A tyrosine on a strand of the target, a NIPSNAP family protein from Actinomycetes, is the landmark of this site. Beside the strand lies a helical surface rich in acidic residues. The binder is a nanobody whose CDR3 loop runs along the strand, backbone to backbone.

Target sequence: MSDAAPWLLEIRLFTVKPGLREEFHRISRDGTIPLMRDCGITVVAHGPSRNDEDGYYLLRAFRSEEERVALSQSVYATDEWLAKYDEVVPEMMASYQTSVVPVPGPALEEFARSLATG

Starting nanobody: QVQLQESGGGLVQAGGSLRLSCTTSGFTYPPEKVSWFRQAPGEEREFVGAIFWDSGSTDYADSVKGRFTISRDNAKNTFYLQMNSLKTEDTAVYYCAARERERRGNIVIYGKKYWGQGTQVTVSS

In silico complex, binder last:
């Protein structure tokens, strides 16, 4: 029975400025991703692209577009973001691209489990 | 050329109110948000609050929540910081800031962050 609304998978692809991807990954892994999770965001996966030197992906999941906007903005309002990341992170990025696609919850859960064990 | 200009600063007694303005020009695409910061002598610059362009949502630093309100005019080129119940610790130079961006479809390209020149707010006891 398909009784649940699908999740929204946010696929965000960053182009990091040349030479900064390793540092961008460190800040993501150690700082901004844990902060997103602390704010209630489901972070499915993140990491450097395998096919270039500057690409970085971030996959997040939300129950609705309203939740996606609200939770994302709550991260930016935290003391941690304002003190540590608000000036630094945007300076490291050249651009980003976002697509939001629906995904059934069971498929999302299995995908996330697979990435966590890999 | 992107420009931001603050105005409305001045001297006010504690408990009073003041409204600052930030006039923006030269953005070819709307910034993601317009932010207010302040800097007291000998202190680091401190985030005060921001208004997001697309949603119109606002966020504030804990130290000013409930006292300060950010809004924008109908033309969306002037942004206001309404400061109520002012305290002596609110004394600072106030700045507005925004980052230039371009949008091509679902791609956002980041540009330079721009700051206004600042406006002095002095709260006397």
């Amino acid at each position: 029975m398909s009784d649940a609304a699908p999740w929204l998978l946010e696929i965000r692809l960053f182009t990091v400025k040349p030479g900064l991807r390793e540092e961008f990954h460190r800040i993501s892994r150690d700082g901004t991703i844990p902060l997103m999770r602390d704010c209630g965001i489901t972070v499915v996966a993140h990491g450097p692209s395998r096919n270039d030197e500057d690409g970085y992906y971030l996959l997040r999941a939300f129950r609705s577009e309203e939740e996606r906007v609200a939770l994302s903005q709550s991260v930016y309002a935290t003391d941690e973001w304002l003190a540590k990341y608000d000036e630094v992170v945007p300076e490291m990025m050249a651009s980003y691209q976002t697509s939001v696609v629906p995904v059934p919850g069971p498929a999302l859960e299995e995908f996330a489990r697979s990435l966590a064990t890999g | 050329q992107v420009q931001l200009q603050e105005s409305g600063g001045g001297l006010v007694q504690a408990g009073g109110s003041l409204r600052l303005s930030c006039t923006t020009s030269g953005f070819t695409y709307p910034p993601e948000k317009v932010s207010w910061f302040r800097q007291a002598p000998g202190e680091e610059r401190e985030f005060v609050g921001a208004i997001f362009w697309d949603s119109g949502s606002t966020d504030y630093a804990d130290s000013v929540k409930g006292r300060f309100t950010i809004s924008r005019d109908n033309a969306k080129n002037t942004f206001y910081l309404q400061m109520n119940s002012l305290k002596t610790e609110d004394t600072a130079v106030y700045y507005c800031a925004a980052r230039e961006r371009e949008r091509r479809g679902n791609i956002v390209i980041y540009g330079k962050k721009y700051w206004g020149q600042g406006t002095q707010v002095t709260v006397s006891s």

All structures and outcomes here come from prediction, and none has been measured in an experiment. Numbering is sequential along each chain and follows no antibody scheme. Each mutant is made from and compared with the parent, meaning the best design so far.

## R99N and V108E

In the nanobody's CDR3, Arg99 rests on target Pro90 and forms a salt bridge with Glu91, while Val108 lies against target Tyr96 and pairs with its backbone. Here is the call for R99N with V108E: predicted binding is down. The mutant cannot be placed reliably on the target. Losing a positive charge and adding a negative one probably suits this acidic site poorly.

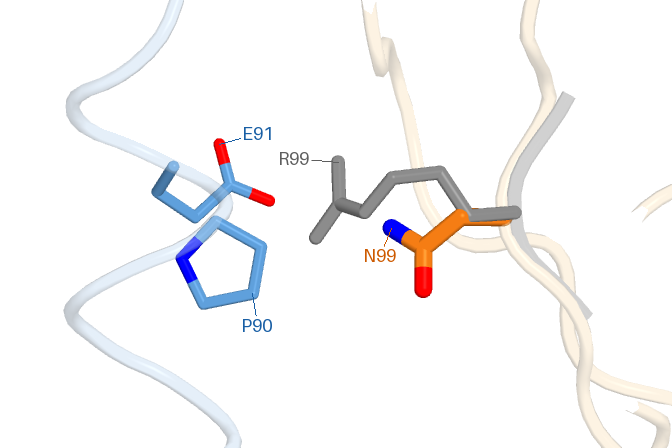
R99N is overlaid on the parent's pose near target Pro90 and Glu91, with the old side chain gray, the new one orange and target residues blue. In every panel, a dashed line is a polar contact in that particular model; only those that persist from model to model count as bonds in the text.

## N106M and Y110W

The nanobody's Asn106 hydrogen-bonds to target Gln97, Ser99 and the Thr98 backbone. Tyr110, also in CDR3, contacts target Pro90, Met93 and Tyr96 and pairs with the Ala94 backbone. With N106M and Y110W, the modelled hold on the target is looser. No dependable pose emerges. Methionine lacks asparagine's hydrogen-bonding amide, and tryptophan may be too large, so either could be responsible.

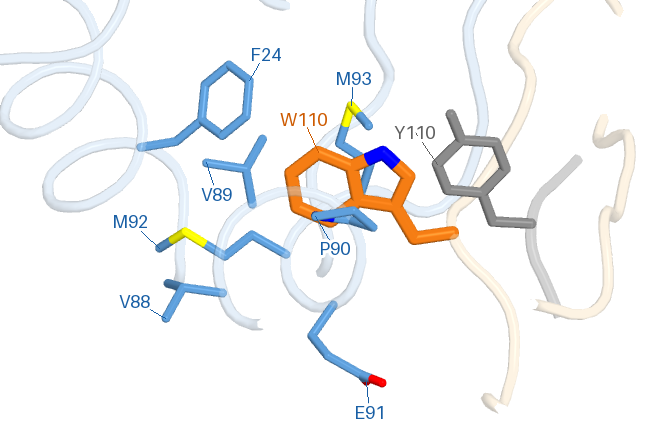
Y110W is overlaid on the parent's pose among target residues including Pro90 and Met93.

## F52S and V108I

Phe52, in CDR2, leans on the target's helical Gln73 and Tyr76, and Val108 sits on target Tyr96. If F52S and V108I are introduced, binding is expected to stay about the same, and the parent is kept. Ser52 only grazes Gln73, while Ile108 preserves valine's packing and backbone pairing. The ring at 52 may be dispensable, unless the replacements offset each other.

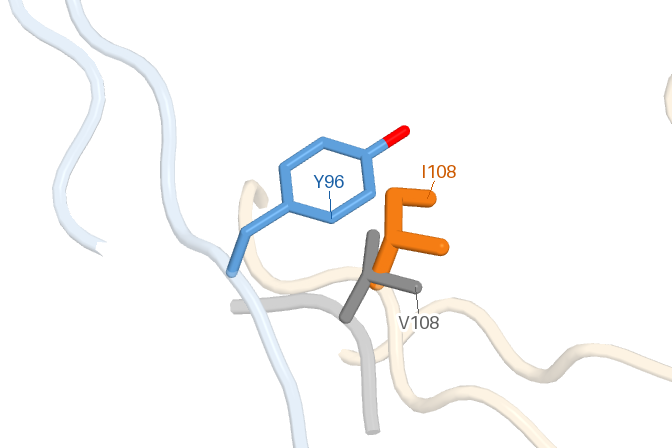
V108I is shown beside target Tyr96.

## S57G and V108L

Ser57 in CDR2 just brushes target Gln73, and Val108 pairs with the target strand at Tyr96. The prediction for S57G with V108L is that binding is down. The new contacts are uncertain. Leucine lacks the strand-favoring beta branch of valine and isoleucine, and glycine adds flexibility, so either loop may become less ordered.

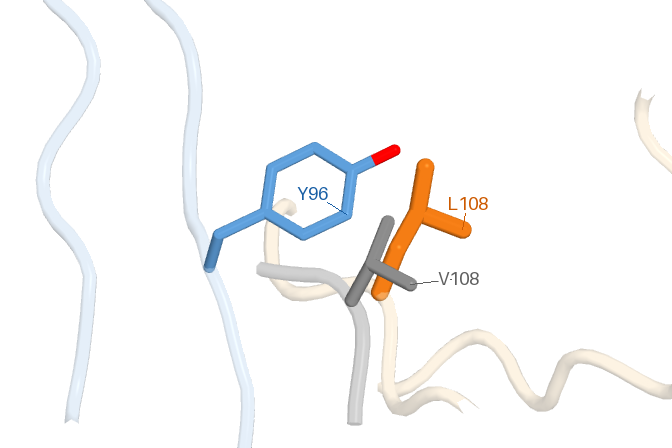
V108L is shown beside target Tyr96.

## R99N and N106D

This mutant replaces Arg99, the partner of target Glu91, and Asn106, which bonds to the target strand from Gln97 to Ser99. The computed effect of R99N and N106D is a looser hold, with no convincing placement. As with R99N and V108E, a plausible cause is a more negative CDR3 facing an acidic surface.

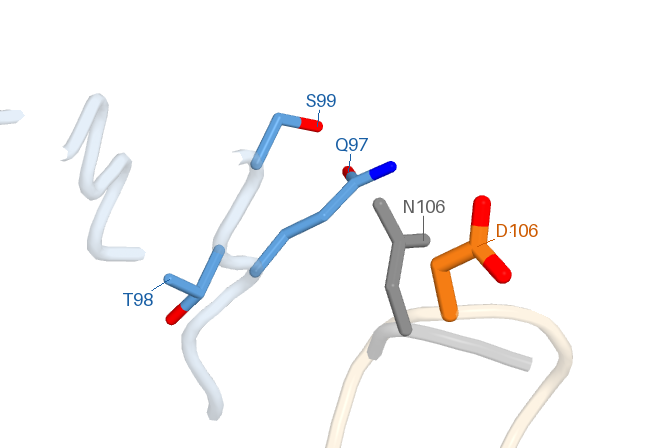
N106D is overlaid on the parent's pose beside target Gln97, Thr98 and Ser99.

## F52I and N106L

The parent's Phe52 covers target Gln73 and Tyr76, and its Asn106 makes polar contacts around target Thr98. If F52I and N106L are introduced, binding is predicted to weaken. The binding geometry is unresolved. Since Phe52 can give way to serine in another pairing without evident cost, suspicion falls more on leucine, whose side chain cannot hydrogen-bond.

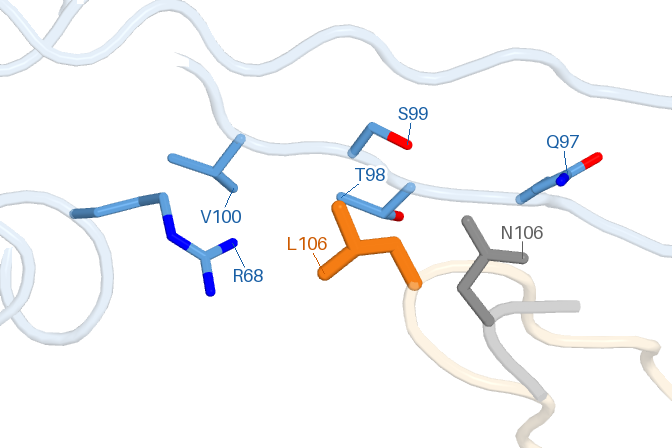
N106L is overlaid on the parent's pose near target residues including Gln97, Thr98 and Ser99.

## R99Q and V108M

The nanobody's Arg99 reaches target Pro90 and Glu91, and its Val108 meets target Tyr96. For R99Q with V108M, the call is that predicted binding is down. No pose is trustworthy enough to read. Glutamine is longer than asparagine but still cannot form a salt bridge, and flexible methionine may support the strand less well than valine.

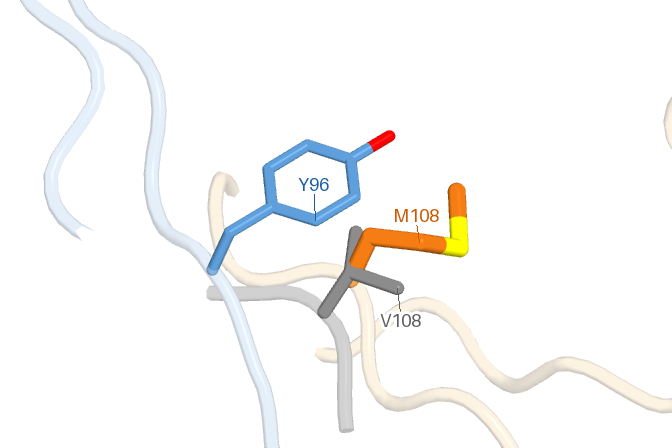
V108M is shown beside target Tyr96.

## N106V and V108D

Both Asn106 and Val108 fasten CDR3 to the target backbone, at Thr98 and Tyr96 respectively. The change is N106V with V108D, and the modelled hold is looser. The mutant finds no clear position. Valine gives up the amide's hydrogen bonds, while aspartate, a poor strand former, would put a charge against Tyr96. Either may disturb the pairing.

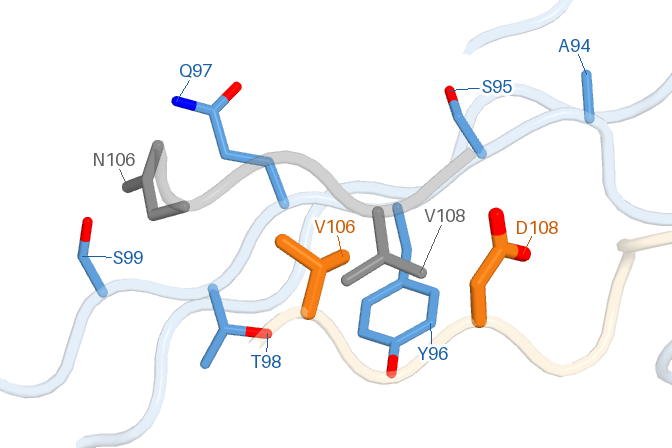
N106V and V108D are overlaid on the parent's pose along target Ala94 to Ser99.

## I109V and Y110W

In CDR3, Ile109 touches target Ser95, and Tyr110 sits among target Pro90, Met93 and Tyr96. If I109V and Y110W are introduced, binding is expected to weaken. Contacts cannot be assigned with confidence. Tryptophan at 110 again accompanies a loss, which suggests crowding, although trimming Ile109 may also contribute.

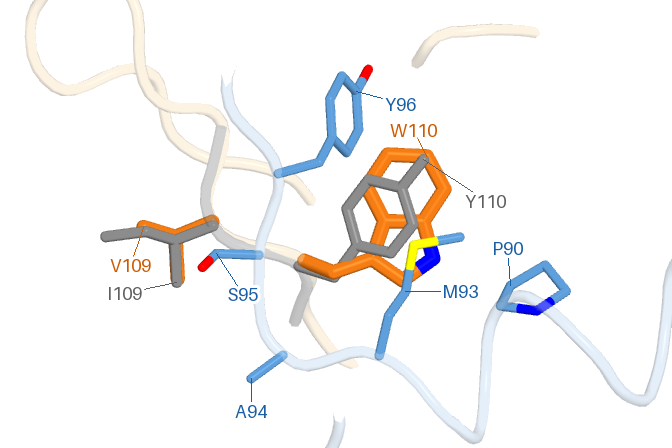
Y110W and I109V are shown with target Pro90, Met93, Ala94, Ser95 and Tyr96.

## F52Y and Y110L

The parent, still the starting nanobody, sets Phe52 against target Gln73 and Tyr76, and Tyr110 against target Pro90, Met93 and Tyr96. Here is the call for F52Y with Y110L: predicted binding is up by a large margin, and this mutant becomes the parent.

Tyr52 contacts Gln73 but no longer Tyr76. Leu110 gives up Pro90 while keeping Met93, Tyr96 and the backbone bond to target Ala94. These contacts do not explain the gain. A smaller aliphatic side chain may settle more easily into this hydrophobic patch, but its effect cannot be separated from that of F52Y.

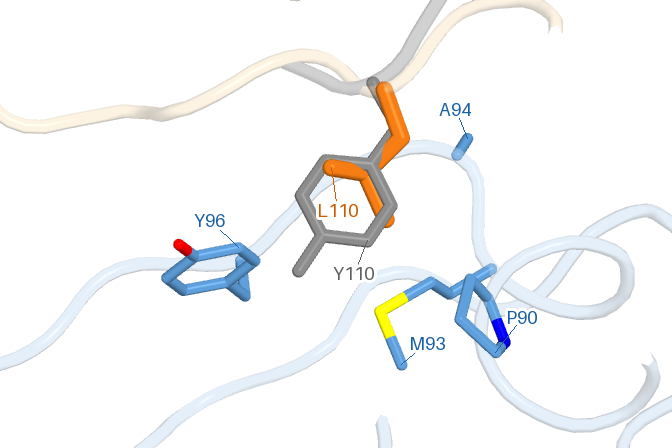
Y110L is shown with target Pro90, Met93, Ala94 and Tyr96.

## I107H and V108L

The CDR3 neighbors Ile107 and Val108 lie against target Gln97 and Tyr96 respectively. With I107H and V108L, the computed hold is far looser than the new parent's, and no reliable complex is modelled. Both replacements remove a beta branch, which may leave this stretch less able to hold the extended shape that pairing requires.

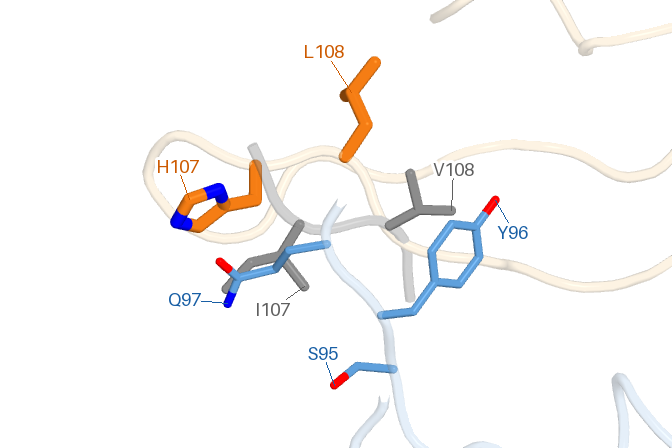
I107H and V108L are shown with target Ser95, Tyr96 and Gln97.

## I107T and L110I

The parent's Ile107 offers only nonpolar contact to target Gln97, and its Leu110 rests on target Met93 and Tyr96. If I107T and L110I are introduced, binding is predicted to improve, and both are carried forward.

Thr107 stays against Gln97 and adds a hydrogen bond to it. Ile110 keeps leucine's contacts and also presses on target Pro90 and Ala94. Elsewhere, framework Phe37 comes into contact with target Glu87. Threonine plausibly suits a polar neighbor while retaining the beta branch, and isoleucine may fill the patch better. The gain belongs to the pair.

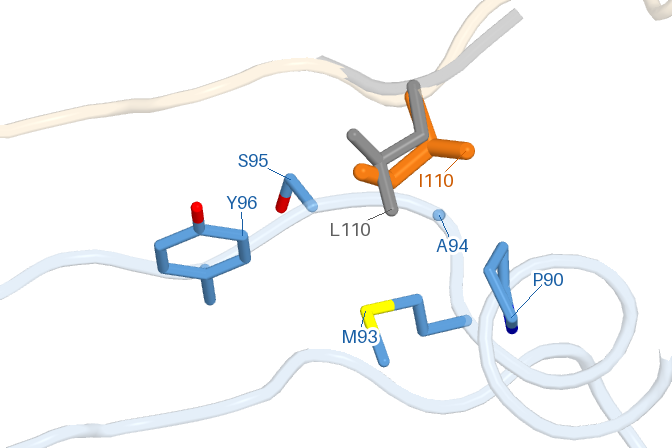
L110I is shown with target Pro90, Met93, Ala94, Ser95 and Tyr96.

## D59W and T107S

In this parent, Asp59 of CDR2 lies on target Ala77 and Leu82, and Thr107 both touches and hydrogen-bonds to target Gln97. The prediction for D59W with T107S is that binding is down. Trp59 keeps Ala77 but loses Leu82, and Ser107 keeps the hydrogen bond but loses the packing. The bulky ring may fit the helical surface poorly, and threonine's methyl group may be missed.

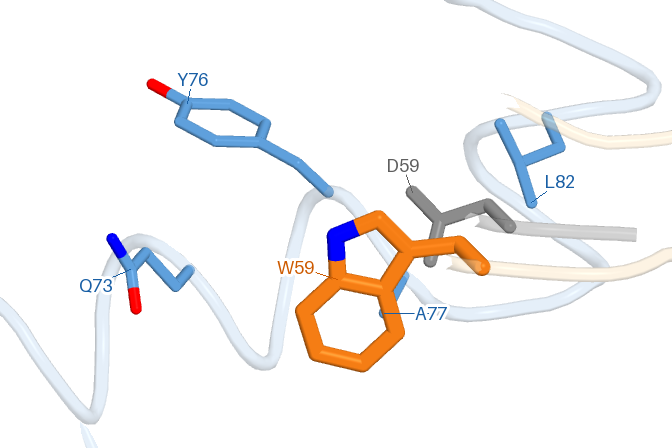
D59W is shown with target Gln73, Tyr76, Ala77 and Leu82.

## R103G and I109R

Arg103 in CDR3 has no lasting contact with the target, and Ile109 now only skims target Ala94 and Ser95. The modelled effect of R103G and I109R is a looser hold. Gly103 and Arg109 engage the target as little as their predecessors, so the contacts offer no explanation. A more flexible loop is one possibility.

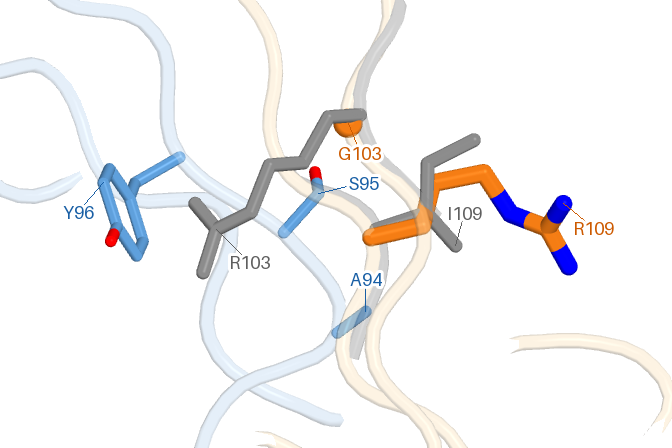
I109R and R103G are shown with target Ala94, Ser95 and Tyr96.

## N106Y and K113R

The parent's Asn106 hydrogen-bonds to target Ser99 and the Thr98 backbone, and Lys113, late in CDR3, forms a salt bridge with target Glu87. If N106Y and K113R are introduced, binding is expected to weaken. Tyr106 keeps the backbone pairing and leans on target Gln97, but the amide's hydrogen bonds are gone. Arg113 keeps the salt bridge and lies against Glu87, while the nanobody's Phe37 loses its contact there. The new packing probably fails to repay these losses.

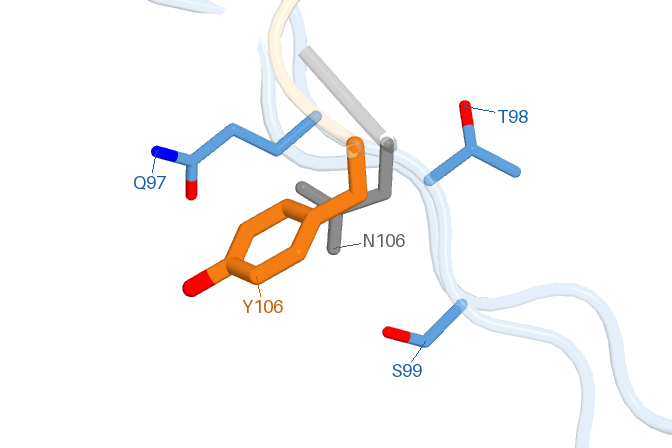
N106Y is shown with target Gln97, Thr98 and Ser99.

## What the target wants

The best design overall carries F52Y, I107T and Y110I relative to the start. Its predicted binding is far better than the starting nanobody's, although the interface is modelled with only moderate confidence.

Final nanobody: QVQLQESGGGLVQAGGSLRLSCTTSGFTYPPEKVSWFRQAPGEEREFVGAIYWDSGSTDYADSVKGRFTISRDNAKNTFYLQMNSLKTEDTAVYYCAARERERRGNTVIIGKKYWGQGTQVTVSS

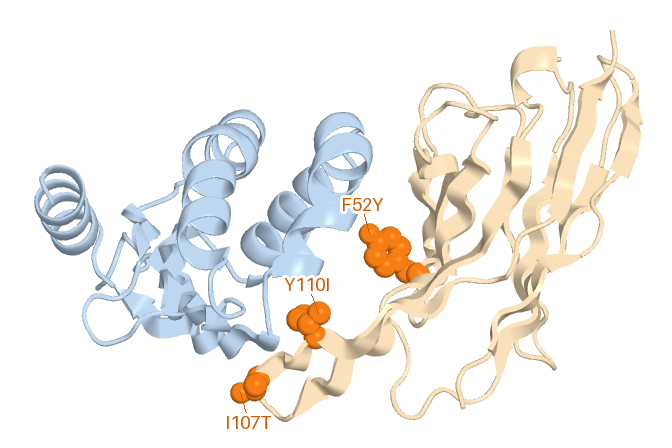
The whole final complex is shown with the target pale blue, the binder pale orange and the side chains of F52Y, I107T and Y110I as orange spheres.

Every mutant combines two replacements, so preferences at single positions are inferences. The predictions favor a CDR3 that pairs with the target backbone at Ala94, Tyr96 and Thr98. Along it, they favor asparagine at 106 for its hydrogen bonds, threonine at 107 against target Gln97, and valine or isoleucine at 108 against target Tyr96. At 110 they favor a medium aliphatic side chain, with isoleucine in the best design, fitted among target Pro90, Met93 and Tyr96.

On the helical side, the favored design sets Lys33, Lys113 and Arg99 against target Asp86, Glu87 and Glu91 respectively, although Lys33 is never varied. The nanobody's Phe37, Phe47 and Asp59 add packing, while Tyr52 is not among the final contacts and its role remains unclear. The predictions argue against neutralizing Arg99, replacing Asn106, adding acidic residues to the paired stretch, removing the beta branch from positions 107 to 109, or placing tryptophan at 59 or 110.